Q: The target is a protein-L-isoaspartate O-methyltransferase family protein from Lichenihabitans.

Target sequence: MTWSLPPGIVDRDDPERRSAEATASFLLRLRASGIRDLALLRAMEAVPRAIFVPHRYADLAGRDIALPIGCGQTMPEPSFVASVLEALSCTPQCRVLEVGAGTGYTTAILSRLVRDVVAMERFQDLAIEACARLDRLGITNATIDWEDGLDPHQKLGSFDRIVVHAGLDEAPLSLLGRLAPGGTLIYAENLASTQERRRSQTLMRITLDRDGGPLETAIRPSRLQGACKGRSAVL

Starting nanobody, numbered sequentially: EVQLQASGGGLVQAGGSLRLSCAASRSISDFNQFGWYRQAPGKQRELVASILRGNFEYYPDSVKGRFAISRDNAENTVYLQMNSLKPEDTAVYYCNTISRDGEQFWGQGTQVTVSS

A model of the two together, with the target as the first chain:
């Protein structure tokens, strides 16, 4: 026989109930922002953001806000991450190259959506910490290498999906050469400065169409940090 | 909104060359990509060259090595250099562009006729 609270009484302080309510609220905010991909929503439900944020921001992990992380970097808000991944349009058969793994949050979400992920992070401390988080979560189909990821080793072959989490001044030609037929590449393009208030940056998608030709379209505004070549052992 | 004007078509013997031009009514740096398509009588329109903002070029196998797309941002013009022309290259050639929002704009066609 199970014992429970009297009928009609809800224990609002139950930690598991509060966690479930926070998760449901998080998913509702993602849907309100326009995210419709059910597989993506399930993957984001399964990957708690709190594991990937710095401890001092743990109470903000459920909020749709960007947060500062180590090495002077920033992790984007969950709705932006979701919009990027929805536009990437992954399938369980995809092999993904991720440039700019950061905390490993997006890497962990991708690991639930695709066959395998090769992720690259130029900052050594971020790569080490992200690897540790993936290990703690038991993720075996994703790797994080300490590399800038802008010209990946030829032995890695081709990828069905490529995502670059950094601003670039132009389409990344070397990464395009690694895109498999029918593939999709997403990157953020820095636009030339104007006399307006601030520089703008746009999330771009390149797809290979049914004729094998590329099609590039803009998806949304973005504010990712700029890419740098090379590895960094320090902040 | 952009207006595209294709020109440079004509009659040429097999093995010859032609250069098509596609002049844009505004800066071509505002657009994600440009393409050249062709349509022969009774056939569907097909892509023969594409150039992205980052200068990535694409060609189908039927023209690879013979056709070259290029652009001149200062003159707001995109070119198609067609070499080693064959009678099967005979078609009306169209240029197009795709805006940053994904909207396509098409130029009027220019006739290319390759005699055997």

A: All structures and binding effects here are model predictions, which experiments might contradict.

Q: What does the nanobody's Gln33→Ser do?

A: Gln33, in CDR1, hydrogen-bonds to the backbone of the target's Pro214 and Glu216 and rests against Leu215. The mutation is predicted to be strongly deleterious, so the starting design remains the template for further mutants. No reliable pose emerges; serine is probably too short to reach that strand.

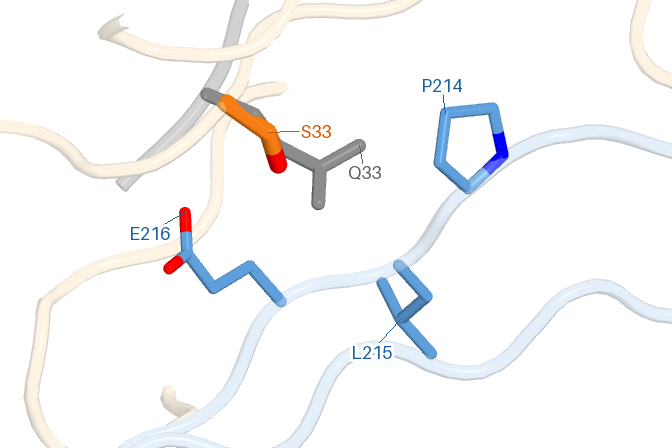
Gln33→Ser near Pro214, Leu215 and Glu216, with the old side chain gray, the new one orange and target residues blue. The close-ups each come from a single predicted structure, whose polar contacts are dashed; the discussion ignores those that don't recur across predictions.

Q: And Gly54→Ala?

A: Gly54, in CDR2, only grazes the target's Ala171 and Leu173. Predicted binding is much stronger, and this mutant becomes the template. Alanine packs against both, although the binder's Phe56 loses Leu173. The added methyl likely fills a small hydrophobic gap.

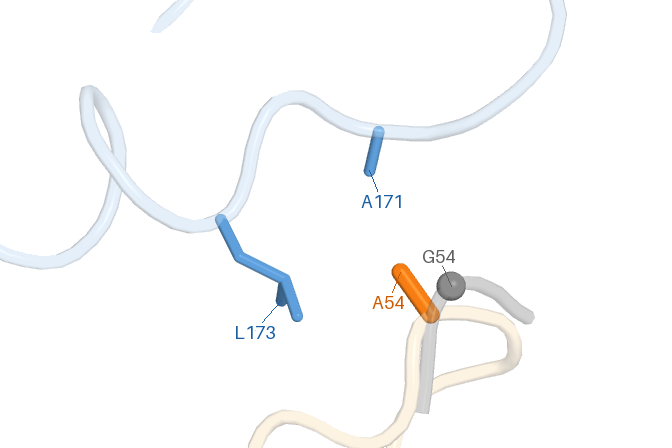
Gly54→Ala beside target Ala171 and Leu173.

Q: What about Asn32→Tyr, Ala54→Pro and Asn55→Ser together?

A: Asn32 lies against the target's Glu216 and hydrogen-bonds to its backbone, Ala54 meets Ala171 and Leu173, and Asn55 has no stable partner. The mutant badly underperforms in silico, with no dependable pose. Proline could distort CDR2, but the effects cannot be separated.

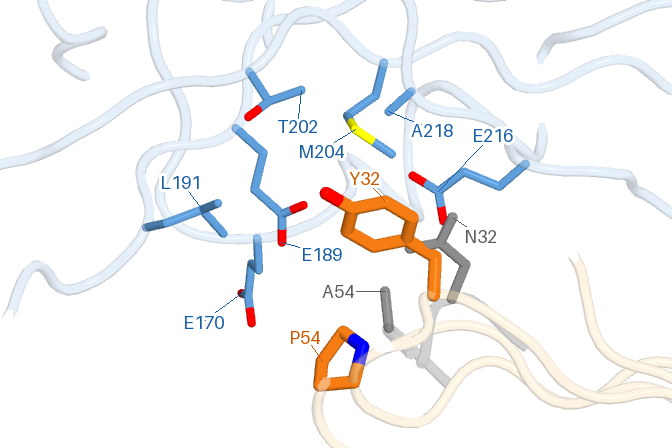
Asn32→Tyr and Ala54→Pro, with target Glu170, Glu189, Met204 and Glu216.

Q: And Asn32→Tyr alone?

A: Replacing this partner of the target's Glu216 is predicted to be highly deleterious. Tyrosine instead contacts Met204 and Ala218, while the binder's Arg100 loses its Glu189 salt bridge and its backbone hydrogen bond to Ala218. The ring seems to crowd CDR3.

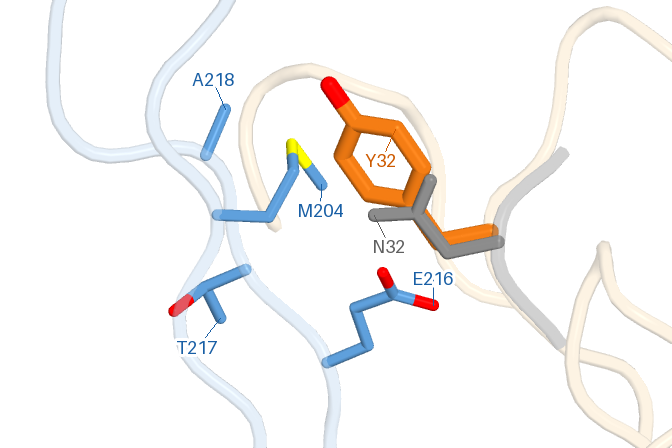
Asn32→Tyr near target Met204, Glu216 and Ala218.

Q: How does Gln33→Phe with Phe56→Val fare?

A: Gln33 bonds to the target's Pro214 and Glu216 backbone; Phe56, in CDR2, covers Leu176 and Pro214. Predicted binding is far weaker and the pose uncertain. Phenylalanine lacks glutamine's hydrogen-bonding amide and valine offers less hydrophobic surface, so either could be responsible.

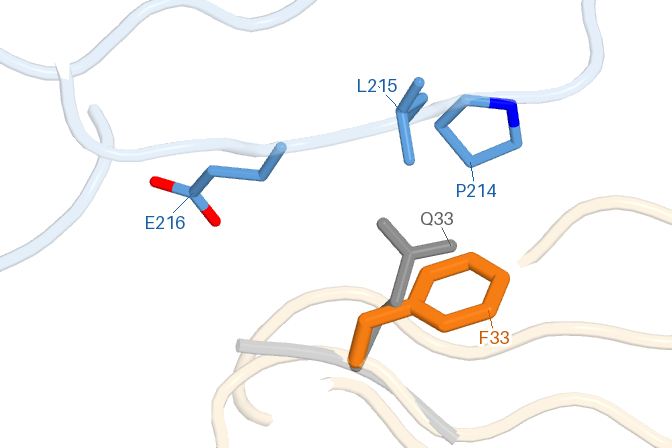
Gln33→Phe, overlaid on the template's pose, with target Pro214, Leu215 and Glu216.

Q: What about Asn32→Val, Gln33→Asn and Phe56→Tyr?

A: The CDR1 pair holds the target's strand at Pro214 and Glu216, and Phe56 meets Leu176 and Pro214. The combination is predicted to be neutral and is not kept. Val32 touches Glu216 without a hydrogen bond, Asn33 still bonds to Glu216's backbone, and Tyr56 adds Leu173. Gains and losses may cancel.

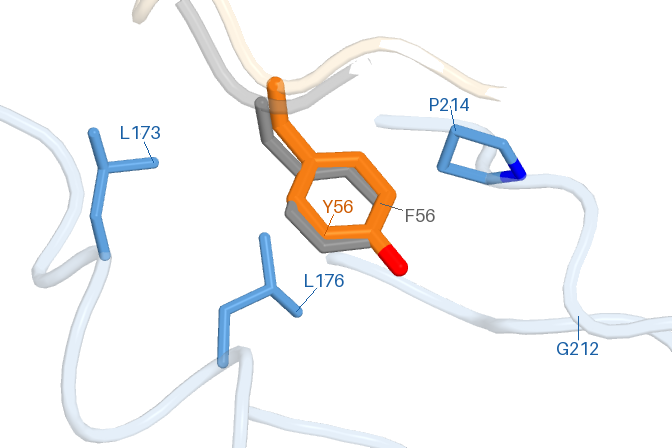
Phe56→Tyr with target Leu173, Leu176 and Pro214.

Q: And Asn32→Thr with Tyr58→His?

A: Asn32 bonds to the target's Glu216 backbone, and Tyr58, in CDR2, lies along Asp211, Gly212, Gly213 and Pro214. This mutant outperforms the template in silico and replaces it. Both new residues preserve those contacts, while the binder's Arg53 gains a salt bridge to Glu216 and Phe56 regains Leu173. A subtle repositioning may explain the gain, which neither mutation can claim alone.

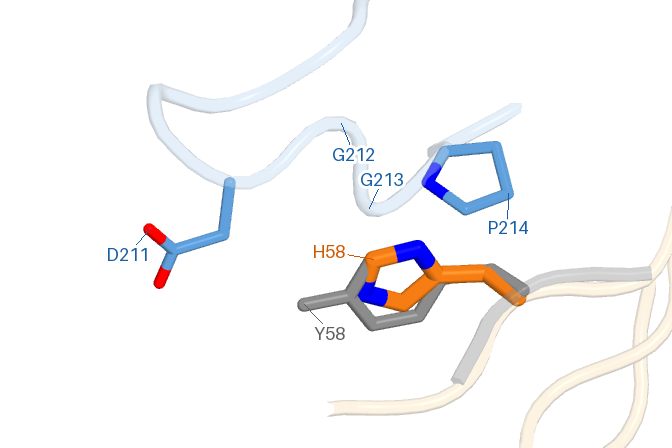
Tyr58→His along target Asp211, Gly212, Gly213 and Pro214.

Q: What does Leu52→Tyr do?

A: Leu52, in CDR2, nestles against the target's Ile206 and Pro214. Predicted binding becomes much weaker. Tyrosine additionally reaches Ala171, Leu173 and Leu176 and hydrogen-bonds to Glu216. However, the binder's Thr32 loses its backbone bond to Glu216, Ala54 leaves Ala171, and His58 leaves Pro214. The ring apparently gains contacts by displacing its neighbors.

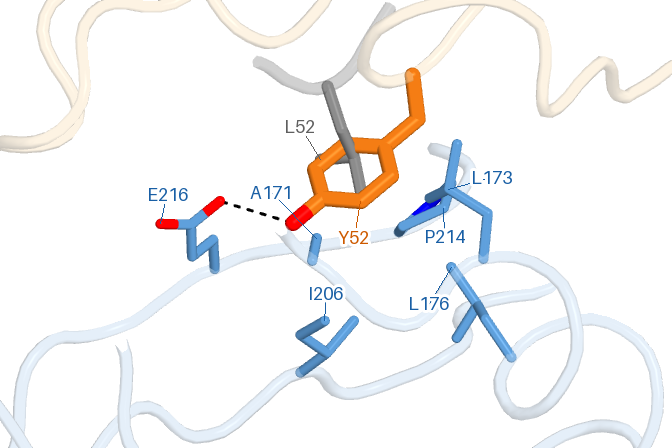
Leu52→Tyr among target Leu173, Leu176, Ile206, Pro214 and Glu216.

Q: And Leu52→Ile, Ser99→Phe and Gly102→Ser?

A: Leu52 sits on the target's Ile206 and Pro214; in CDR3, Ser99 brushes Glu216 and Gly102 brushes Thr217. The set is predicted to be severely deleterious, leaving no credible pose. Isoleucine's different branching or added bulk in CDR3 might be responsible.

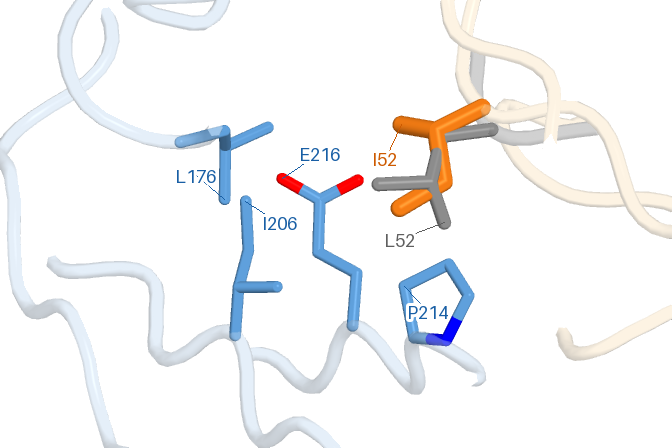
Leu52→Ile near target Leu176, Ile206 and Pro214.

Q: How about Ala54→Leu with Arg100→Lys?

A: Ala54 touches the target's Ala171. Arg100, in CDR3, pairs with Glu189, lies on Met204 and makes a backbone hydrogen bond with Ala218. The mutant underperforms sharply in silico, and its placement is unresolved. Lysine keeps the charge but lacks arginine's flat end, and leucine may overfill alanine's gap.

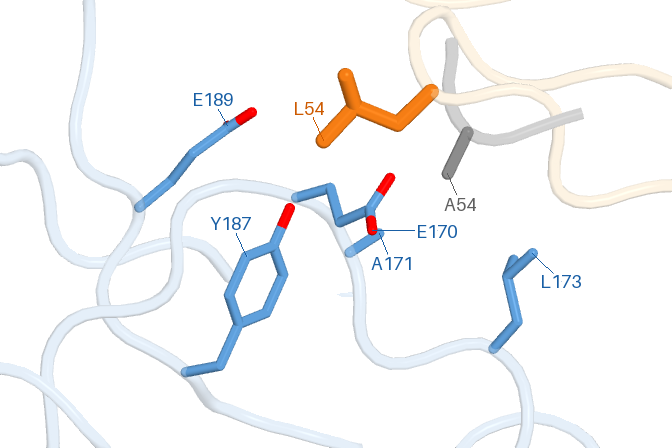
Ala54→Leu near target Ala171, Leu173 and Tyr187.

Q: What about Phe56→Tyr by itself?

A: Phe56 now covers the target's Leu173, Leu176 and Pro214. Predicted binding is essentially unchanged, and the template stays. Tyrosine meets the same residues, suggesting that the ring does the work and the hydroxyl adds little.

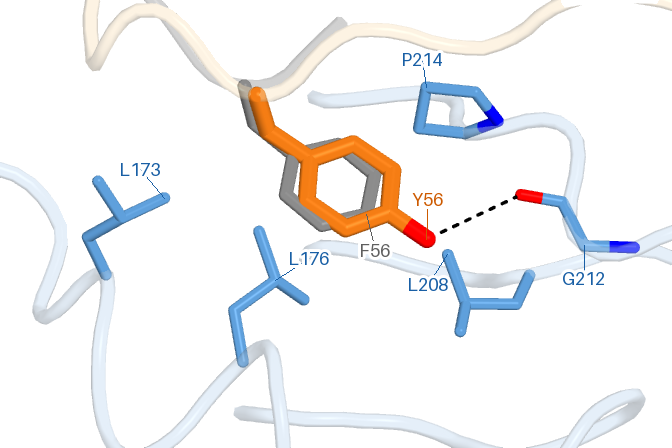
Phe56→Tyr against target Leu173, Leu176 and Pro214.

Q: And Thr32→Ile, Leu52→Arg and Asn55→Ser?

A: Thr32 bonds to the target's Glu216 backbone, Leu52 contacts Ile206 and Pro214, and Asn55 skims Leu173. Together they are predicted to be very deleterious, with no trustworthy pose. Plausible causes include the loss of threonine's hydroxyl and a charge placed on a hydrophobic surface.

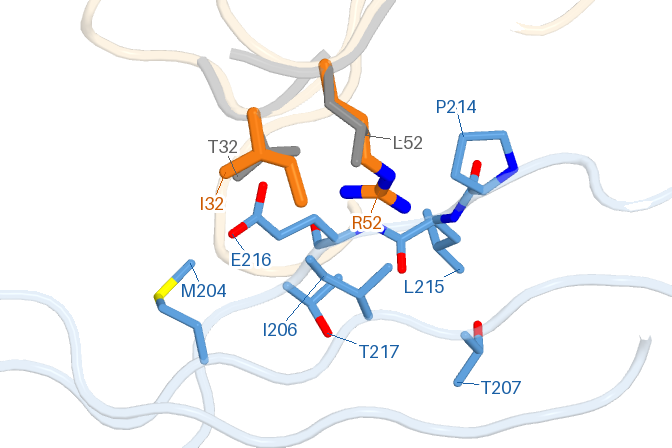
Leu52→Arg and Thr32→Ile, overlaid on the template's pose, with target Ile206, Pro214 and Glu216.

Q: What happens with Ser50→Ile, Phe56→Ile and Arg100→Ile?

A: Ser50, in CDR2, just reaches the target's Pro214; Phe56 covers Leu173, Leu176 and Pro214; Arg100 engages Glu189, Met204 and Ala218. Predicted binding is far weaker, without a settled pose. Isoleucine may crowd position 50 or cover too little at the other sites.

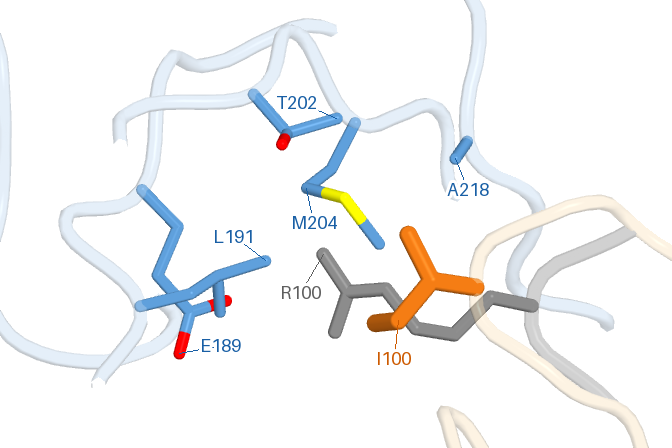
Arg100→Ile near target Glu189, Met204 and Ala218.

Q: And Leu52→Met?

A: Leu52 still rests on the target's Ile206 and Pro214. The mutant underperforms in silico. Methionine keeps both and adds Leu176 and Glu216, but the binder's Phe56 loses Leu173. The longer, more flexible chain probably fits less neatly.

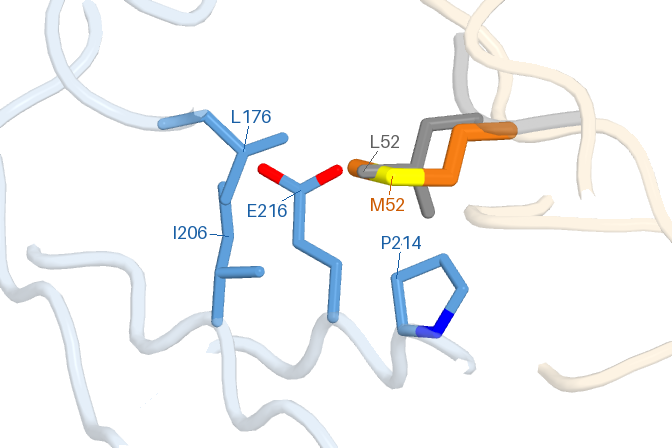
Leu52→Met with target Leu176, Ile206, Pro214 and Glu216.

Q: What about Phe34→Tyr, Phe56→Trp and Arg100→Phe?

A: Phe34, in CDR1, has no lasting target contact. Phe56 meets the target's Leu173, Leu176 and Pro214, and Arg100 engages Glu189, Met204 and Ala218. The combination is predicted to be beneficial and becomes the template. Tyr34 stays off the interface, Trp56 covers both leucines, and Ala54 loses Ala171. Phe100 packs against Met204 and Ala218 and retains the backbone bond. Aromatic packing may outweigh the lost salt bridge, though no mutation is isolated.

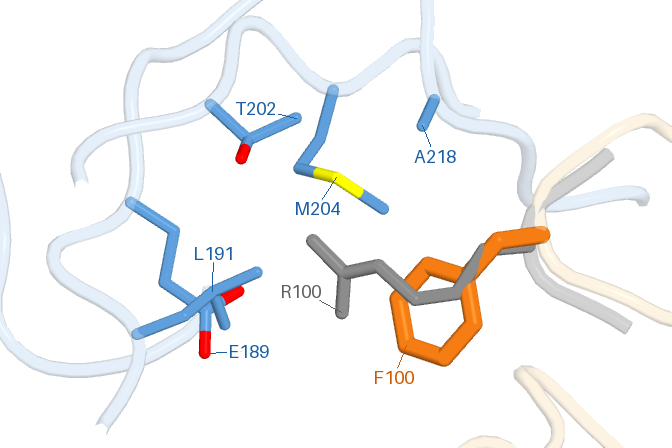
Arg100→Phe near target Glu189, Met204 and Ala218.

Q: And Leu52→Lys, Ser99→Lys and Phe100→Trp?

A: Leu52 contacts the target's Ile206 and Pro214, Ser99 grazes Glu216, and Phe100 sits on Met204 and Ala218. Predicted binding is much weaker, and no convincing pose forms. Burying lysine at 52 could be costly, or tryptophan could be too large.

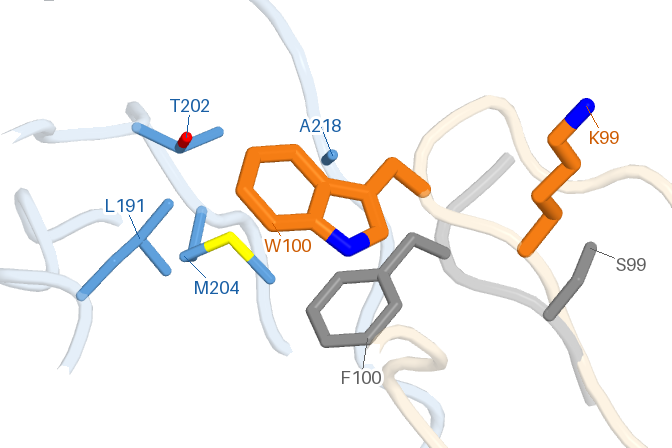
Phe100→Trp and Ser99→Lys near target Leu191, Met204 and Ala218.

Q: How do Leu52→Tyr, Ala54→Pro and Phe100→Ala fare?

A: The original residues meet the target's Ile206 and Pro214, Leu173, and Met204 and Ala218, respectively. The mutant underperforms heavily in silico, with an unreliable pose. Tyr52 was already unfavorable alone; proline and the missing ring may compound that.

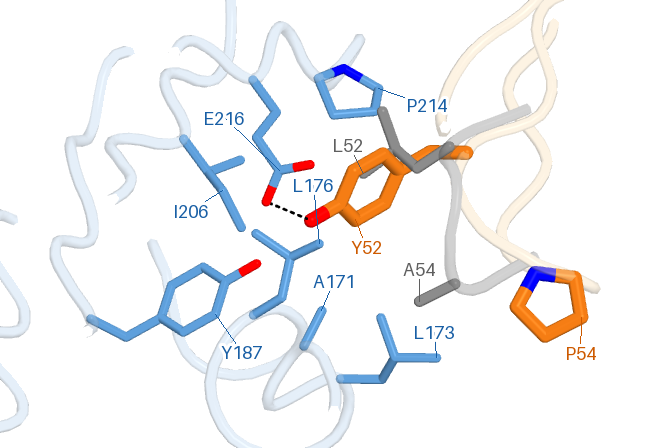
Leu52→Tyr and Ala54→Pro near target Ala171, Leu173, Ile206 and Pro214.

Q: Which design is best overall?

A: The one carrying Asn32→Thr, Phe34→Tyr, Gly54→Ala, Phe56→Trp, Tyr58→His and Arg100→Phe. Its modelled interface is confident, and its predicted binding is much stronger than the starting design's.

Final sequence: EVQLQASGGGLVQAGGSLRLSCAASRSISDFTQYGWYRQAPGKQRELVASILRANWEHYPDSVKGRFAISRDNAENTVYLQMNSLKPEDTAVYYCNTISFDGEQFWGQGTQVTVSS

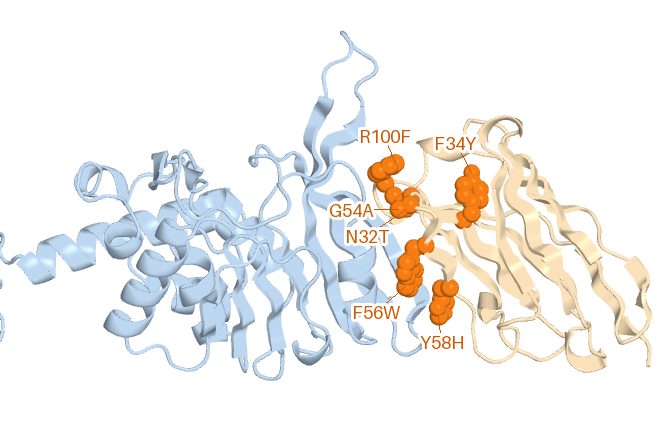
The final complex, with the target pale blue, the binder pale orange and mutated side chains as orange spheres.

Q: What does this target want from a binder?

A: The predictions favor hydrogen bonds to the target's strand backbone from Gly212 to Ala218, supplied by the binder's compact Thr32, longer Gln33, His58 and the main chain of residue 100. The binder's Arg53 complements the acidic Glu189 and Glu216.

They also favor closely fitted hydrophobic groups: Leu52 on the target's Ile206 and Pro214, little Ala54 against Leu173, an aromatic at 56 over helical Leu173 and Leu176, Ile98 on Leu215, and Phe100 on Met204 and Ala218.

They disfavor tyrosine at 32, serine at 33 and larger replacements for Leu52, even ones that add contacts. Charge at 52, proline or leucine at 54, and nonaromatic residues at 56 appear only in unfavorable combinations, so the case against them is less certain.